# Side-chain replacements in an antibody against a Bacillaceae flagellar protein

The site on this flagellar protein from Bacillaceae posed a problem of mixed chemistry. Nonpolar side chains lay among acidic and basic ones along a helix, beside a strand and loop carrying further acids. An antibody Fv had to cover the greasy surface while leaving the charges either hydrated or paired with polar partners.

Target sequence: MGEFVRNCRLCKEPMESSPFMMCPTCLIEGDRVRSFIRKHPLVSVEEISMSTNVDMEKVKNMVKLGLNNKHENKILK

Starting Fv: VH: QVQLVQSGAEVKKPGASVKVSCKGSGYNFRAYALHWVRQAPGQRLEWIGEIFPHTGSTIYNQKFKGRVTLTVDISASTAYMELSSLRSEDTAVYYCARLLLLKGNRVALDIWGQGTLVTVSS VL: DVVMTQSPLSLPVTPGEPASISCRSSQSLLSSEGNNYLNWYLQKPGQSPQLLIYGASNRASGVPDRFSGSGSGTDFTLKISRVEAEDVGVYYCMQNFYDPWTFGQGTKVEIK

In silico complex, binder last:
Amino acid sequence: MGEFVRNCRLCKEPMESSPFMMCPTCLIEGDRVRSFIRKHPLVSVEEISMSTNVDMEKVKNMVKLGLNNKHENKILK
Amino acid sequence: QVQLVQSGAEVKKPGASVKVSCKGSGYNFRAYALHWVRQAPGQRLEWIGEIFPHTGSTIYNQKFKGRVTLTVDISASTAYMELSSLRSEDTAVYYCARLLLLKGNRVALDIWGQGTLVTVSS
Amino acid sequence: DVVMTQSPLSLPVTPGEPASISCRSSQSLLSSEGNNYLNWYLQKPGQSPQLLIYGASNRASGVPDRFSGSGSGTDFTLKISRVEAEDVGVYYCMQNFYDPWTFGQGTKVEIK
């Protein structure tokens, strides 16, 4: 039992240690959200959440953690 | 060895509920999300939802929202799927499966339970 | 929901010959980060599904190298270079990028 449990950087769920510090579910959702934003750069957090089916608070956190400052500022406003 | 072992077959009448268990062993149960998938006779596989064992947080396929409840008992390393208001079209084999992070940030359901047949008939 | 469409739905094969299965999605499964969220499963008679291919082209652990996956975006292919008797069963493609996750209809591979 040499396992290390860490918390997902995004959802805070415990997970096996990995080089990406994000659980598998959050990796998929993050990639989905980023892909949506790249195709639709002027959408609100609400529209992102509804269209990607990712919880609005999670979307807000993704913007703060994983996107450029210019996207973050536009989306969070 | 990593295993997911499910409870036995169930026969139910329309309108009843069923609760299927899925016991994980051979791995750190709380560190992996569990998914539920079903397969009706002659039909394609259908995703039901996901549960995060530590907090019990869930993601449901909207088709089942309101009728399905996913829960866990971490101390027993066991997940549960309860489906209410059963209809004949809910007759299916129900699977639990573990979500694994794979090379290059890819994810897949790697280990599946043996399946639980739920039959709904009058 | 993203519709996954397989062809053929039935594939009788002669042992030792190649087999090819097509999977098409109604939406692109290629993310802006370059990931293809397409997996292949085999369900042998009387068994639960087993993972064959993840990320369109990567073999899961223990899967023989006669299995290969290819494709990107909306069009994907699973190939078996030489079919063996143990390869019979139903093959499913599956997308795990959009919610809800969806599977193809299945392709039944059987020895003729």
């Amino acid at each position: 039992m040499g396992e290390f449990v860490r918390n997902c950087r995004l959802c805070k769920e415990p997970m096996e240690s990995s080089p990406f510090m994000m659980c598998p579910t959050c990796l998929i959702e993050g990639d989905r959200v980023r892909s949506f934003i790249r195709k639709h750069p002027l959408v609100s957090v609400e529209e992102i959440s509804m269209s990607t089916n990712v919880d609005m608070e999670k979307v807000k956190n993704m913007v703060k953690l994983g996107l450029n400052n210019k996207h973050e500022n536009k989306i969070l406003k | 060895q990593v295993q997911l072992v499910q409870s036995g077959a169930e026969v139910k009448k329309p309108g009843a509920s069923v609760k299927v268990s899925c016991k994980g062993s051979g791995y750190n149960f709380r560190a992996y999300a569990l998914h539920w998938v079903r397969q009706a006779p002659g039909q394609r596989l259908e995703w039901i939802g996901e549960i995060f064992p530590h907090t019990g947080s869930t993601i449901y396929n909207q088709k089942f929202k309101g009728r399905v409840t996913l829960t866990v008992d971490i101390s027993a390393s066991t997940a549960y799927m309860e489906l209410s208001s059963l209809r004949s079209e809910d007759t299916a084999v129900y699977y639990c499966a573990r979500l694994l992070l794979l090379k290059g940030n890819r994810v897949a359901l790697d280990i599946w339970g043996q399946g639980t047949l739920v039959t709904v008939s009058s | 929901d993203v519709v996954m469409t397989q062809s053929p739905l039935s594939l009788p094969v002669t042992p030792g010959e190649p087999a090819s299965i097509s999977c098409r999605s109604s939406q692109s499964l290629l993310s802006s980060e370059g990931n293809n969220y397409l997996n292949w499963y085999l369900q042998k008679p009387g068994q639960s599904p087993q993972l064959l291919i993840y990320g369109a082209s990567n073999r899961a652990s223990g899967v023989p190298d006669r299995f290969s996956g290819s494709g990107s975006g909306t069009d994907f292919t699973l190939k078996i270079s030489r079919v063996e008797a143990e390869d019979v069963g139903v093959y499913y493609c599956m997308q795990n990028f959009y919610d809800p996750w969806t599977f193809g209809q299945g392709t039944k591979v059987e020895i003729k």

All structures and binding changes were computed rather than measured, and reflect how a structure prediction model judged each variant's interface. HC and LC denote the antibody's heavy and light chains, each numbered sequentially. Every variant was made from the baseline, the best design up to that point.

## HC Asn28 to His and LC Phe97 to Asp

Replacing HC Asn28 with His and LC Phe97 with Asp was predicted to weaken binding. HC Asn28 had only grazed the target, whereas LC Phe97 in CDR-L3 had rested against target Asp31, Arg32 and Ser35. The variant could not be placed reliably. Trading a ring for a carboxylate near target Asp31 was a plausible cause, though the replacements were not separated.

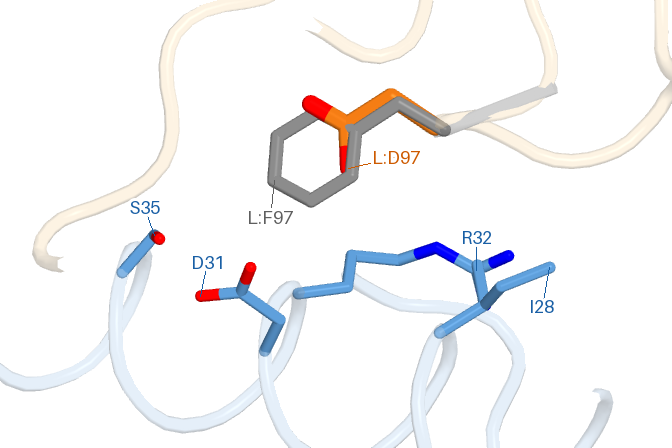
LC Phe97 to Asp overlaid on the baseline pose near target Ile28, Asp31, Arg32 and Ser35, with the old side chain gray, the new one orange and target residues blue. Only one of the repeated predictions is pictured each time, with dashes for its possible hydrogen bonds; a bond that most other predictions lack is treated as absent in the text.

## HC Leu100 to Phe and LC Tyr98 to Asn

Predicted binding weakened with HC Leu100 to Phe and LC Tyr98 to Asn. The original residues had made marginal contact with target Pro24 and Arg32, respectively. No dependable pose emerged, and those faint contacts did not explain the loss.

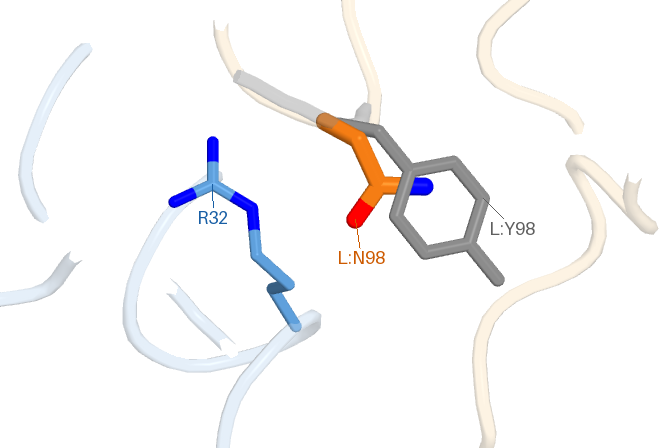
LC Tyr98 to Asn overlaid on the baseline pose beside target Arg32.

## LC Tyr37 to Asn

LC Tyr37 to Asn was predicted to weaken binding. This CDR-L1 tyrosine had lain against target Ile28 and Asp31 and hydrogen-bonded to the latter. The variant's pose was uncertain, but asparagine was probably too short to do both jobs.

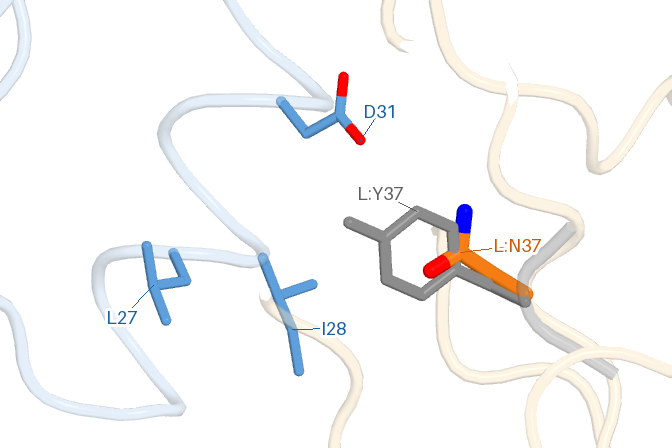
LC Tyr37 to Asn overlaid on the baseline pose near target Leu27, Ile28 and Asp31.

## HC Arg30 to Ile

HC Arg30 to Ile was predicted to strengthen binding and entered the baseline. In CDR-H1, arginine had merely brushed target Pro14, while isoleucine packed against it. A branched hydrocarbon likely suited the nonpolar proline ring better than a flexible cation did. Elsewhere, LC Ser31 lost its packing against target Asp31 but kept its hydrogen bond.

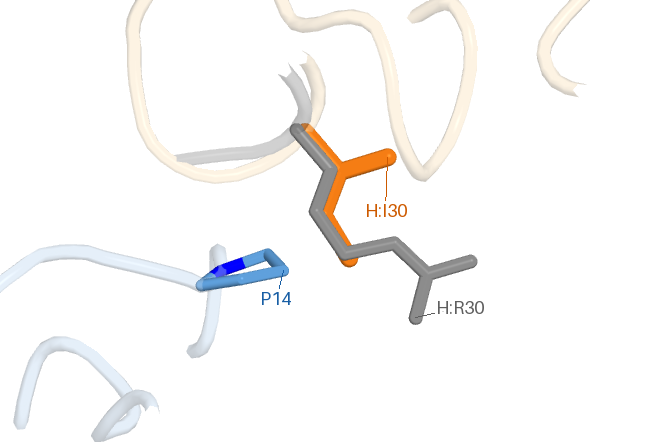
HC Arg30 to Ile beside target Pro14.

## LC Asp99 to Tyr

With LC Asp99 to Tyr, predicted binding strengthened greatly, and the replacement was carried forward. The CDR-L3 aspartate had touched target Asn53. Tyrosine kept that contact, reached target Glu29 and Arg32, and hydrogen-bonded to the glutamate, while neighbouring LC Tyr98 settled against target Arg32. The gain plausibly came from a broader packing surface and from offering an acidic neighbour a donor in place of another negative charge.

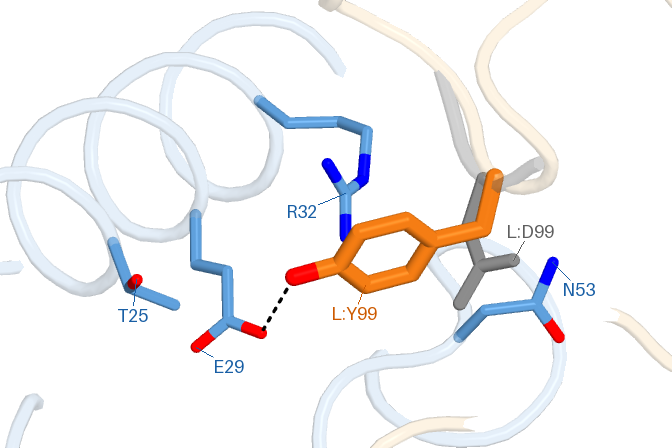
LC Asp99 to Tyr among target Thr25, Glu29, Arg32 and Asn53.

## HC Leu99 to Phe and LC Phe97 to Ser

Together, HC Leu99 to Phe and LC Phe97 to Ser were predicted to weaken binding sharply. The new CDR-H3 ring extended contact from target Pro24 to Thr25 and Ile28. The serine, however, gave up packing with target Asp31 and Arg32 and a backbone hydrogen bond to the arginine. LC Ser31 and Ser32 also lost hydrogen bonds to target Asp31 and Ser35. The light-chain losses seemed to outweigh the added packing, although either replacement could have been responsible.

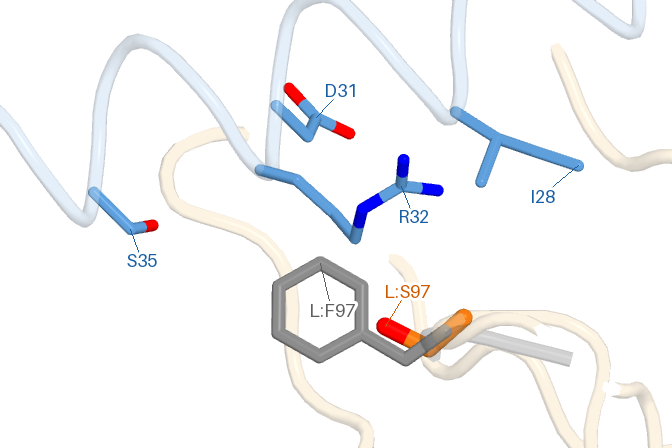
LC Phe97 to Ser near target Ile28, Asp31, Arg32 and Ser35.

## LC Ser31 to Asn

LC Ser31 to Asn gave much weaker predicted binding. Asparagine still hydrogen-bonded to target Asp31 and also packed against it, but LC Ser32 lost a hydrogen bond and packing with target Ser35, and LC Glu33 lost packing with target Asp31. The extra bulk may have displaced this stretch of CDR-L1.

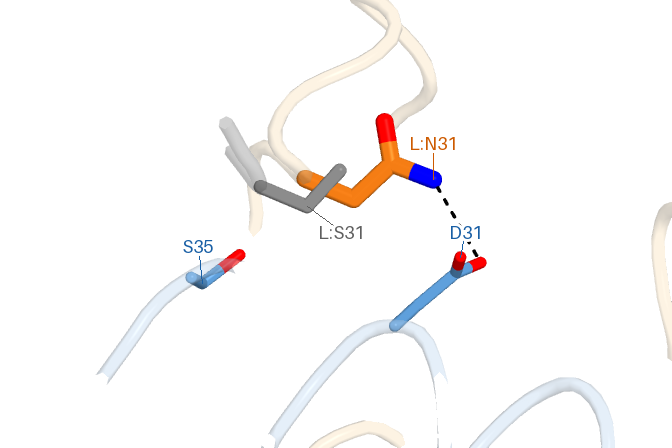
LC Ser31 to Asn beside target Asp31 and Ser35.

## HC Tyr32 to His and LC Glu33 to Arg

HC Tyr32 to His with LC Glu33 to Arg left predicted binding about the same, so the baseline stood. Histidine preserved the tyrosine's hydrogen bond and packing with target Glu16. Arginine removed a like-charge pairing with target Asp31 but turned a salt bridge with target Arg34 into another such pairing. Between opposite charges, these effects may have cancelled.

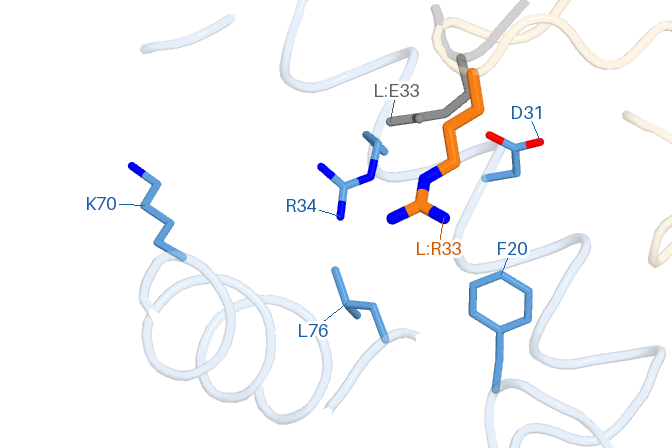
LC Glu33 to Arg with target Phe20, Asp31, Arg34, Lys70 and Leu76.

## LC Ser31 to Arg and LC Tyr37 to Ile

Combining LC Ser31 to Arg with LC Tyr37 to Ile was predicted to weaken binding severely. Both original hydroxyls had hydrogen-bonded to target Asp31, and the variant had no trustworthy pose. Isoleucine could not supply such a bond, and arginine may have been too large despite its complementary charge.

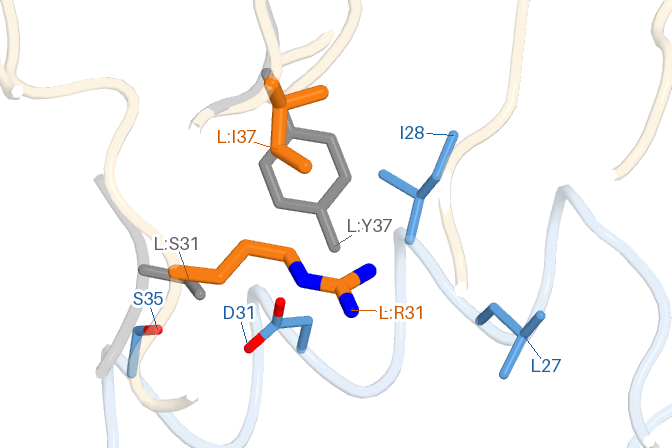
LC Ser31 to Arg and LC Tyr37 to Ile overlaid on the baseline pose near target Leu27, Ile28, Asp31 and Ser35.

## LC Asn96 to Trp

LC Asn96 to Trp weakened predicted binding greatly. The CDR-L3 asparagine had only skimmed target Ile28, but sparse contact need not mean spare room. The indole may have crowded nearby residues, though the pose was too uncertain to confirm this.

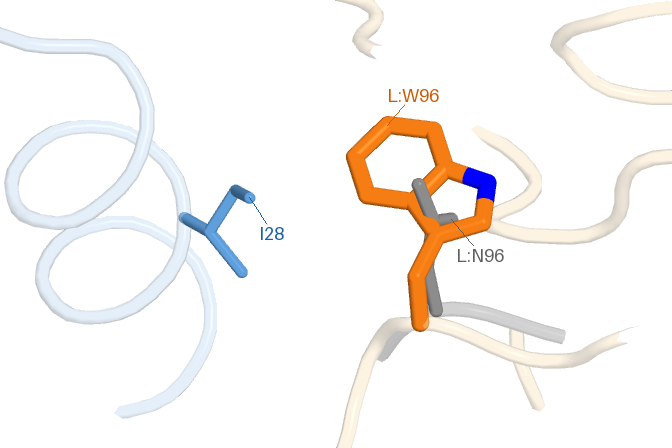
LC Asn96 to Trp beside target Ile28.

## HC Phe52 to Leu

HC Phe52 to Leu was predicted to weaken binding. The CDR-H2 ring had spanned target Glu13, Cys23 and Thr25, whereas leucine reached only the glutamate. Hydrophobicity without the ring's breadth was apparently insufficient.

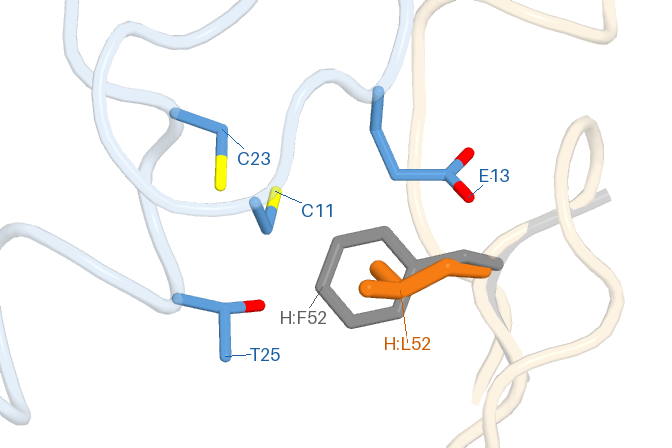
HC Phe52 to Leu near target Cys11, Glu13, Cys23 and Thr25.

## HC Phe52 to Asn

A polar replacement, HC Phe52 to Asn, also weakened predicted binding. Like leucine, asparagine retained target Glu13 but lost Cys23 and Thr25, again suggesting that size and shape mattered. Across the interface, a backbone hydrogen bond from LC Ser32 to target Arg38 disappeared.

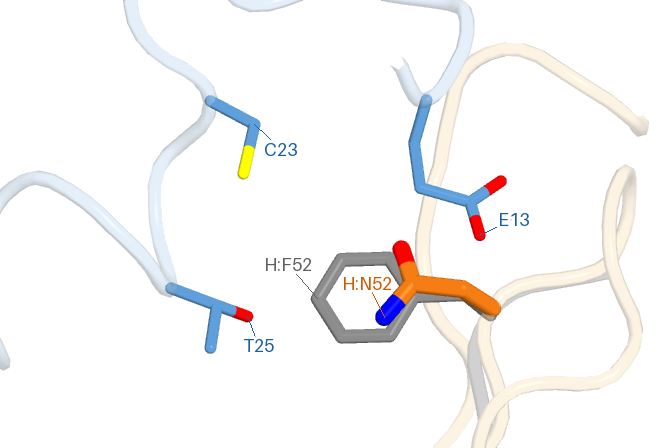
HC Phe52 to Asn near target Glu13, Cys23 and Thr25.

## HC Ile30 to Glu and HC Leu101 to Arg

The pairing of HC Ile30 to Glu and HC Leu101 to Arg was predicted to weaken binding greatly. Glutamate still touched target Pro14. In CDR-H3, arginine kept the leucine's contact with target Leu27, added Phe20 and Pro24, and hydrogen-bonded to target Ser18 and the Met22 backbone. These contacts did not explain the loss. One possibility was the cost of stripping water from charges placed against nonpolar surfaces.

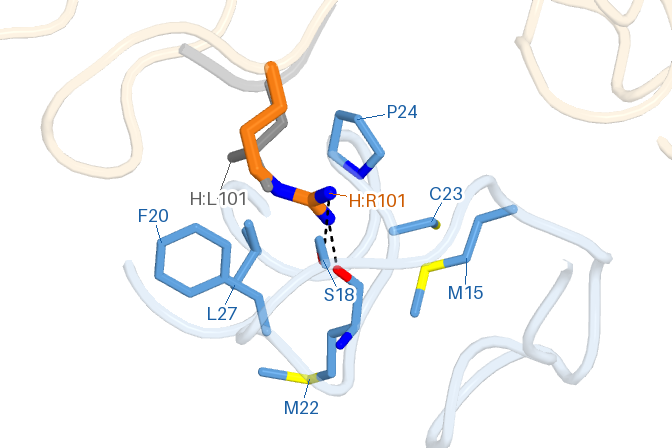
HC Leu101 to Arg among target Ser18, Phe20, Met22, Pro24 and Leu27.

## HC Tyr32 to Leu

Binding was predicted to weaken with HC Tyr32 to Leu. Leucine stayed against target Glu16 but lost the hydrogen bond, and LC Ser32 lost its backbone bond to target Arg38. Together with the earlier histidine variant, this suggested a preference for a donor facing the glutamate.

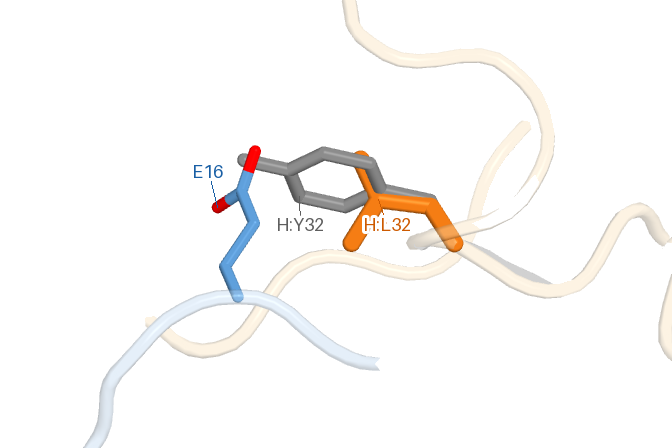
HC Tyr32 to Leu beside target Glu16.

## HC His54 to Thr

HC His54 to Thr made no appreciable difference to predicted binding and was not retained. Both side chains leaned on target Pro14, so the imidazole appeared dispensable at this CDR-H2 position.

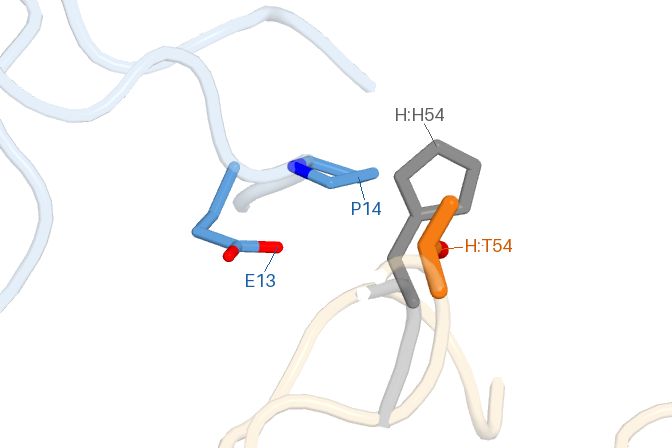
HC His54 to Thr beside target Glu13 and Pro14.

## LC Phe97 to Gly

LC Phe97 to Gly was predicted to weaken binding drastically. It removed the ring that had covered target Asp31 and Arg32, and no reliable pose remained. Glycine may have loosened the loop, but loss of the ring was the feature shared with the aspartate and serine variants.

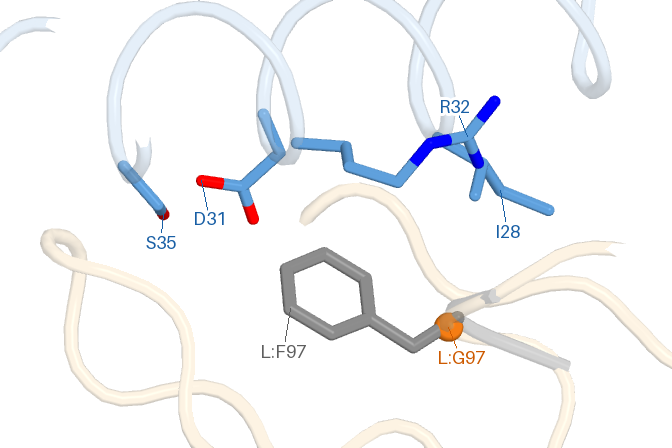
LC Phe97 to Gly overlaid on the baseline pose near target Ile28, Asp31, Arg32 and Ser35.

## HC His54 to Gly and HC Thr55 to Ser

HC His54 to Gly with HC Thr55 to Ser was predicted to strengthen binding, and both joined the baseline. Glycine largely relinquished target Pro14. Serine lost the threonine's packing with target Glu13 but kept its hydrogen bond and added one through the backbone. Elsewhere, LC Ser32 lost its backbone bond to target Arg38. Smaller residues may have let CDR-H2 turn its backbone toward the carboxylate, though neither could be credited alone.

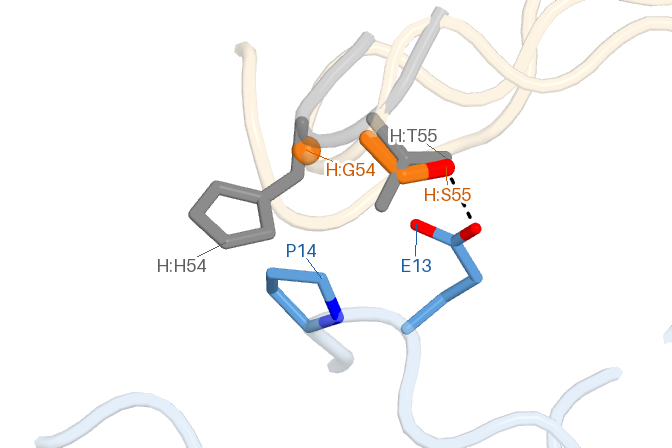
HC His54 to Gly and HC Thr55 to Ser beside target Glu13 and Pro14.

## HC Asn105 to Gln

After HC Asn105 to Gln, predicted binding was far weaker, and the baseline stayed. The CDR-H3 asparagine had nestled against target Phe20 and Leu27. An extra methylene may have spoiled a close fit, but the variant's uncertain placement left the cause open.

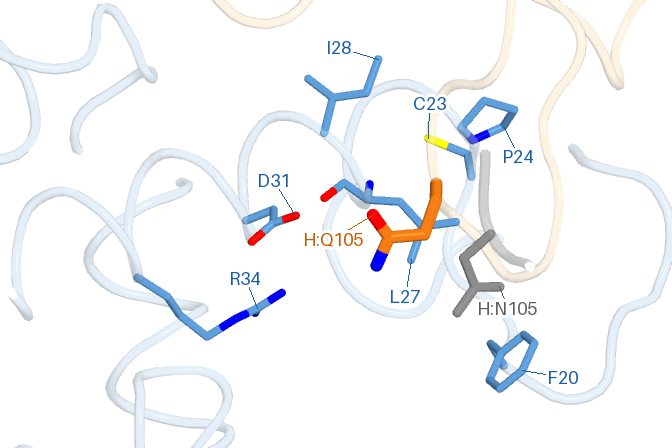
HC Asn105 to Gln overlaid on the baseline pose near target Phe20, Pro24, Leu27 and Asp31.

## The final design

The best design carried HC Arg30 to Ile, HC His54 to Gly, HC Thr55 to Ser and LC Asp99 to Tyr. Its interface was modelled with confidence, and it was predicted to bind far more strongly than the starting Fv.

Final Fv: VH: QVQLVQSGAEVKKPGASVKVSCKGSGYNFIAYALHWVRQAPGQRLEWIGEIFPGSGSTIYNQKFKGRVTLTVDISASTAYMELSSLRSEDTAVYYCARLLLLKGNRVALDIWGQGTLVTVSS VL: DVVMTQSPLSLPVTPGEPASISCRSSQSLLSSEGNNYLNWYLQKPGQSPQLLIYGASNRASGVPDRFSGSGSGTDFTLKISRVEAEDVGVYYCMQNFYYPWTFGQGTKVEIK

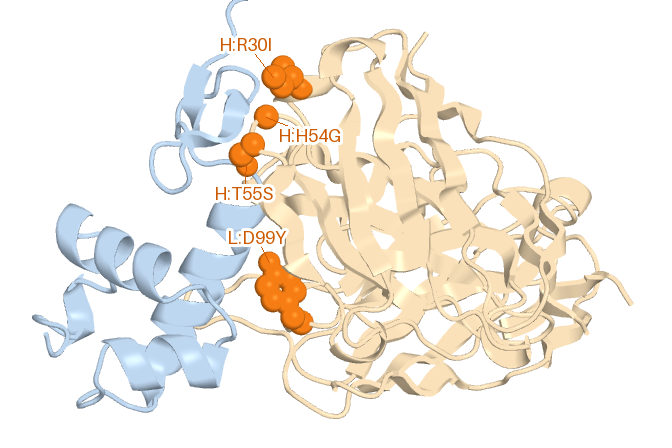
The final complex, with the target pale blue, the antibody pale orange and side chains that differ from the start as orange spheres.

## What the predictions favored

Along the target helix, the predictions favored aromatics: LC Tyr37 against target Ile28 and Asp31, LC Phe97 against target Asp31 and Arg32, and LC Tyr99 bonding to target Glu29. The small hydroxyl side chain of LC Ser31 suited target Asp31.

On the heavy chain, they favored nonpolar HC Ile30 at target Pro14, the broad ring of HC Phe52 across target Glu13, Cys23 and Thr25, a donor at HC position 32 for target Glu16, and the compact HC Gly54 and Ser55 pair near target Glu13. HC Leu99, Leu101 and Val107 covered the nonpolar patch of target Pro24, Leu27 and Ile28.

The predictions argued against removing those aromatic rings or enlarging LC Ser31, LC Asn96 or HC Asn105. They also disfavored placing charges at HC positions 30 and 101 together, even though that added contacts.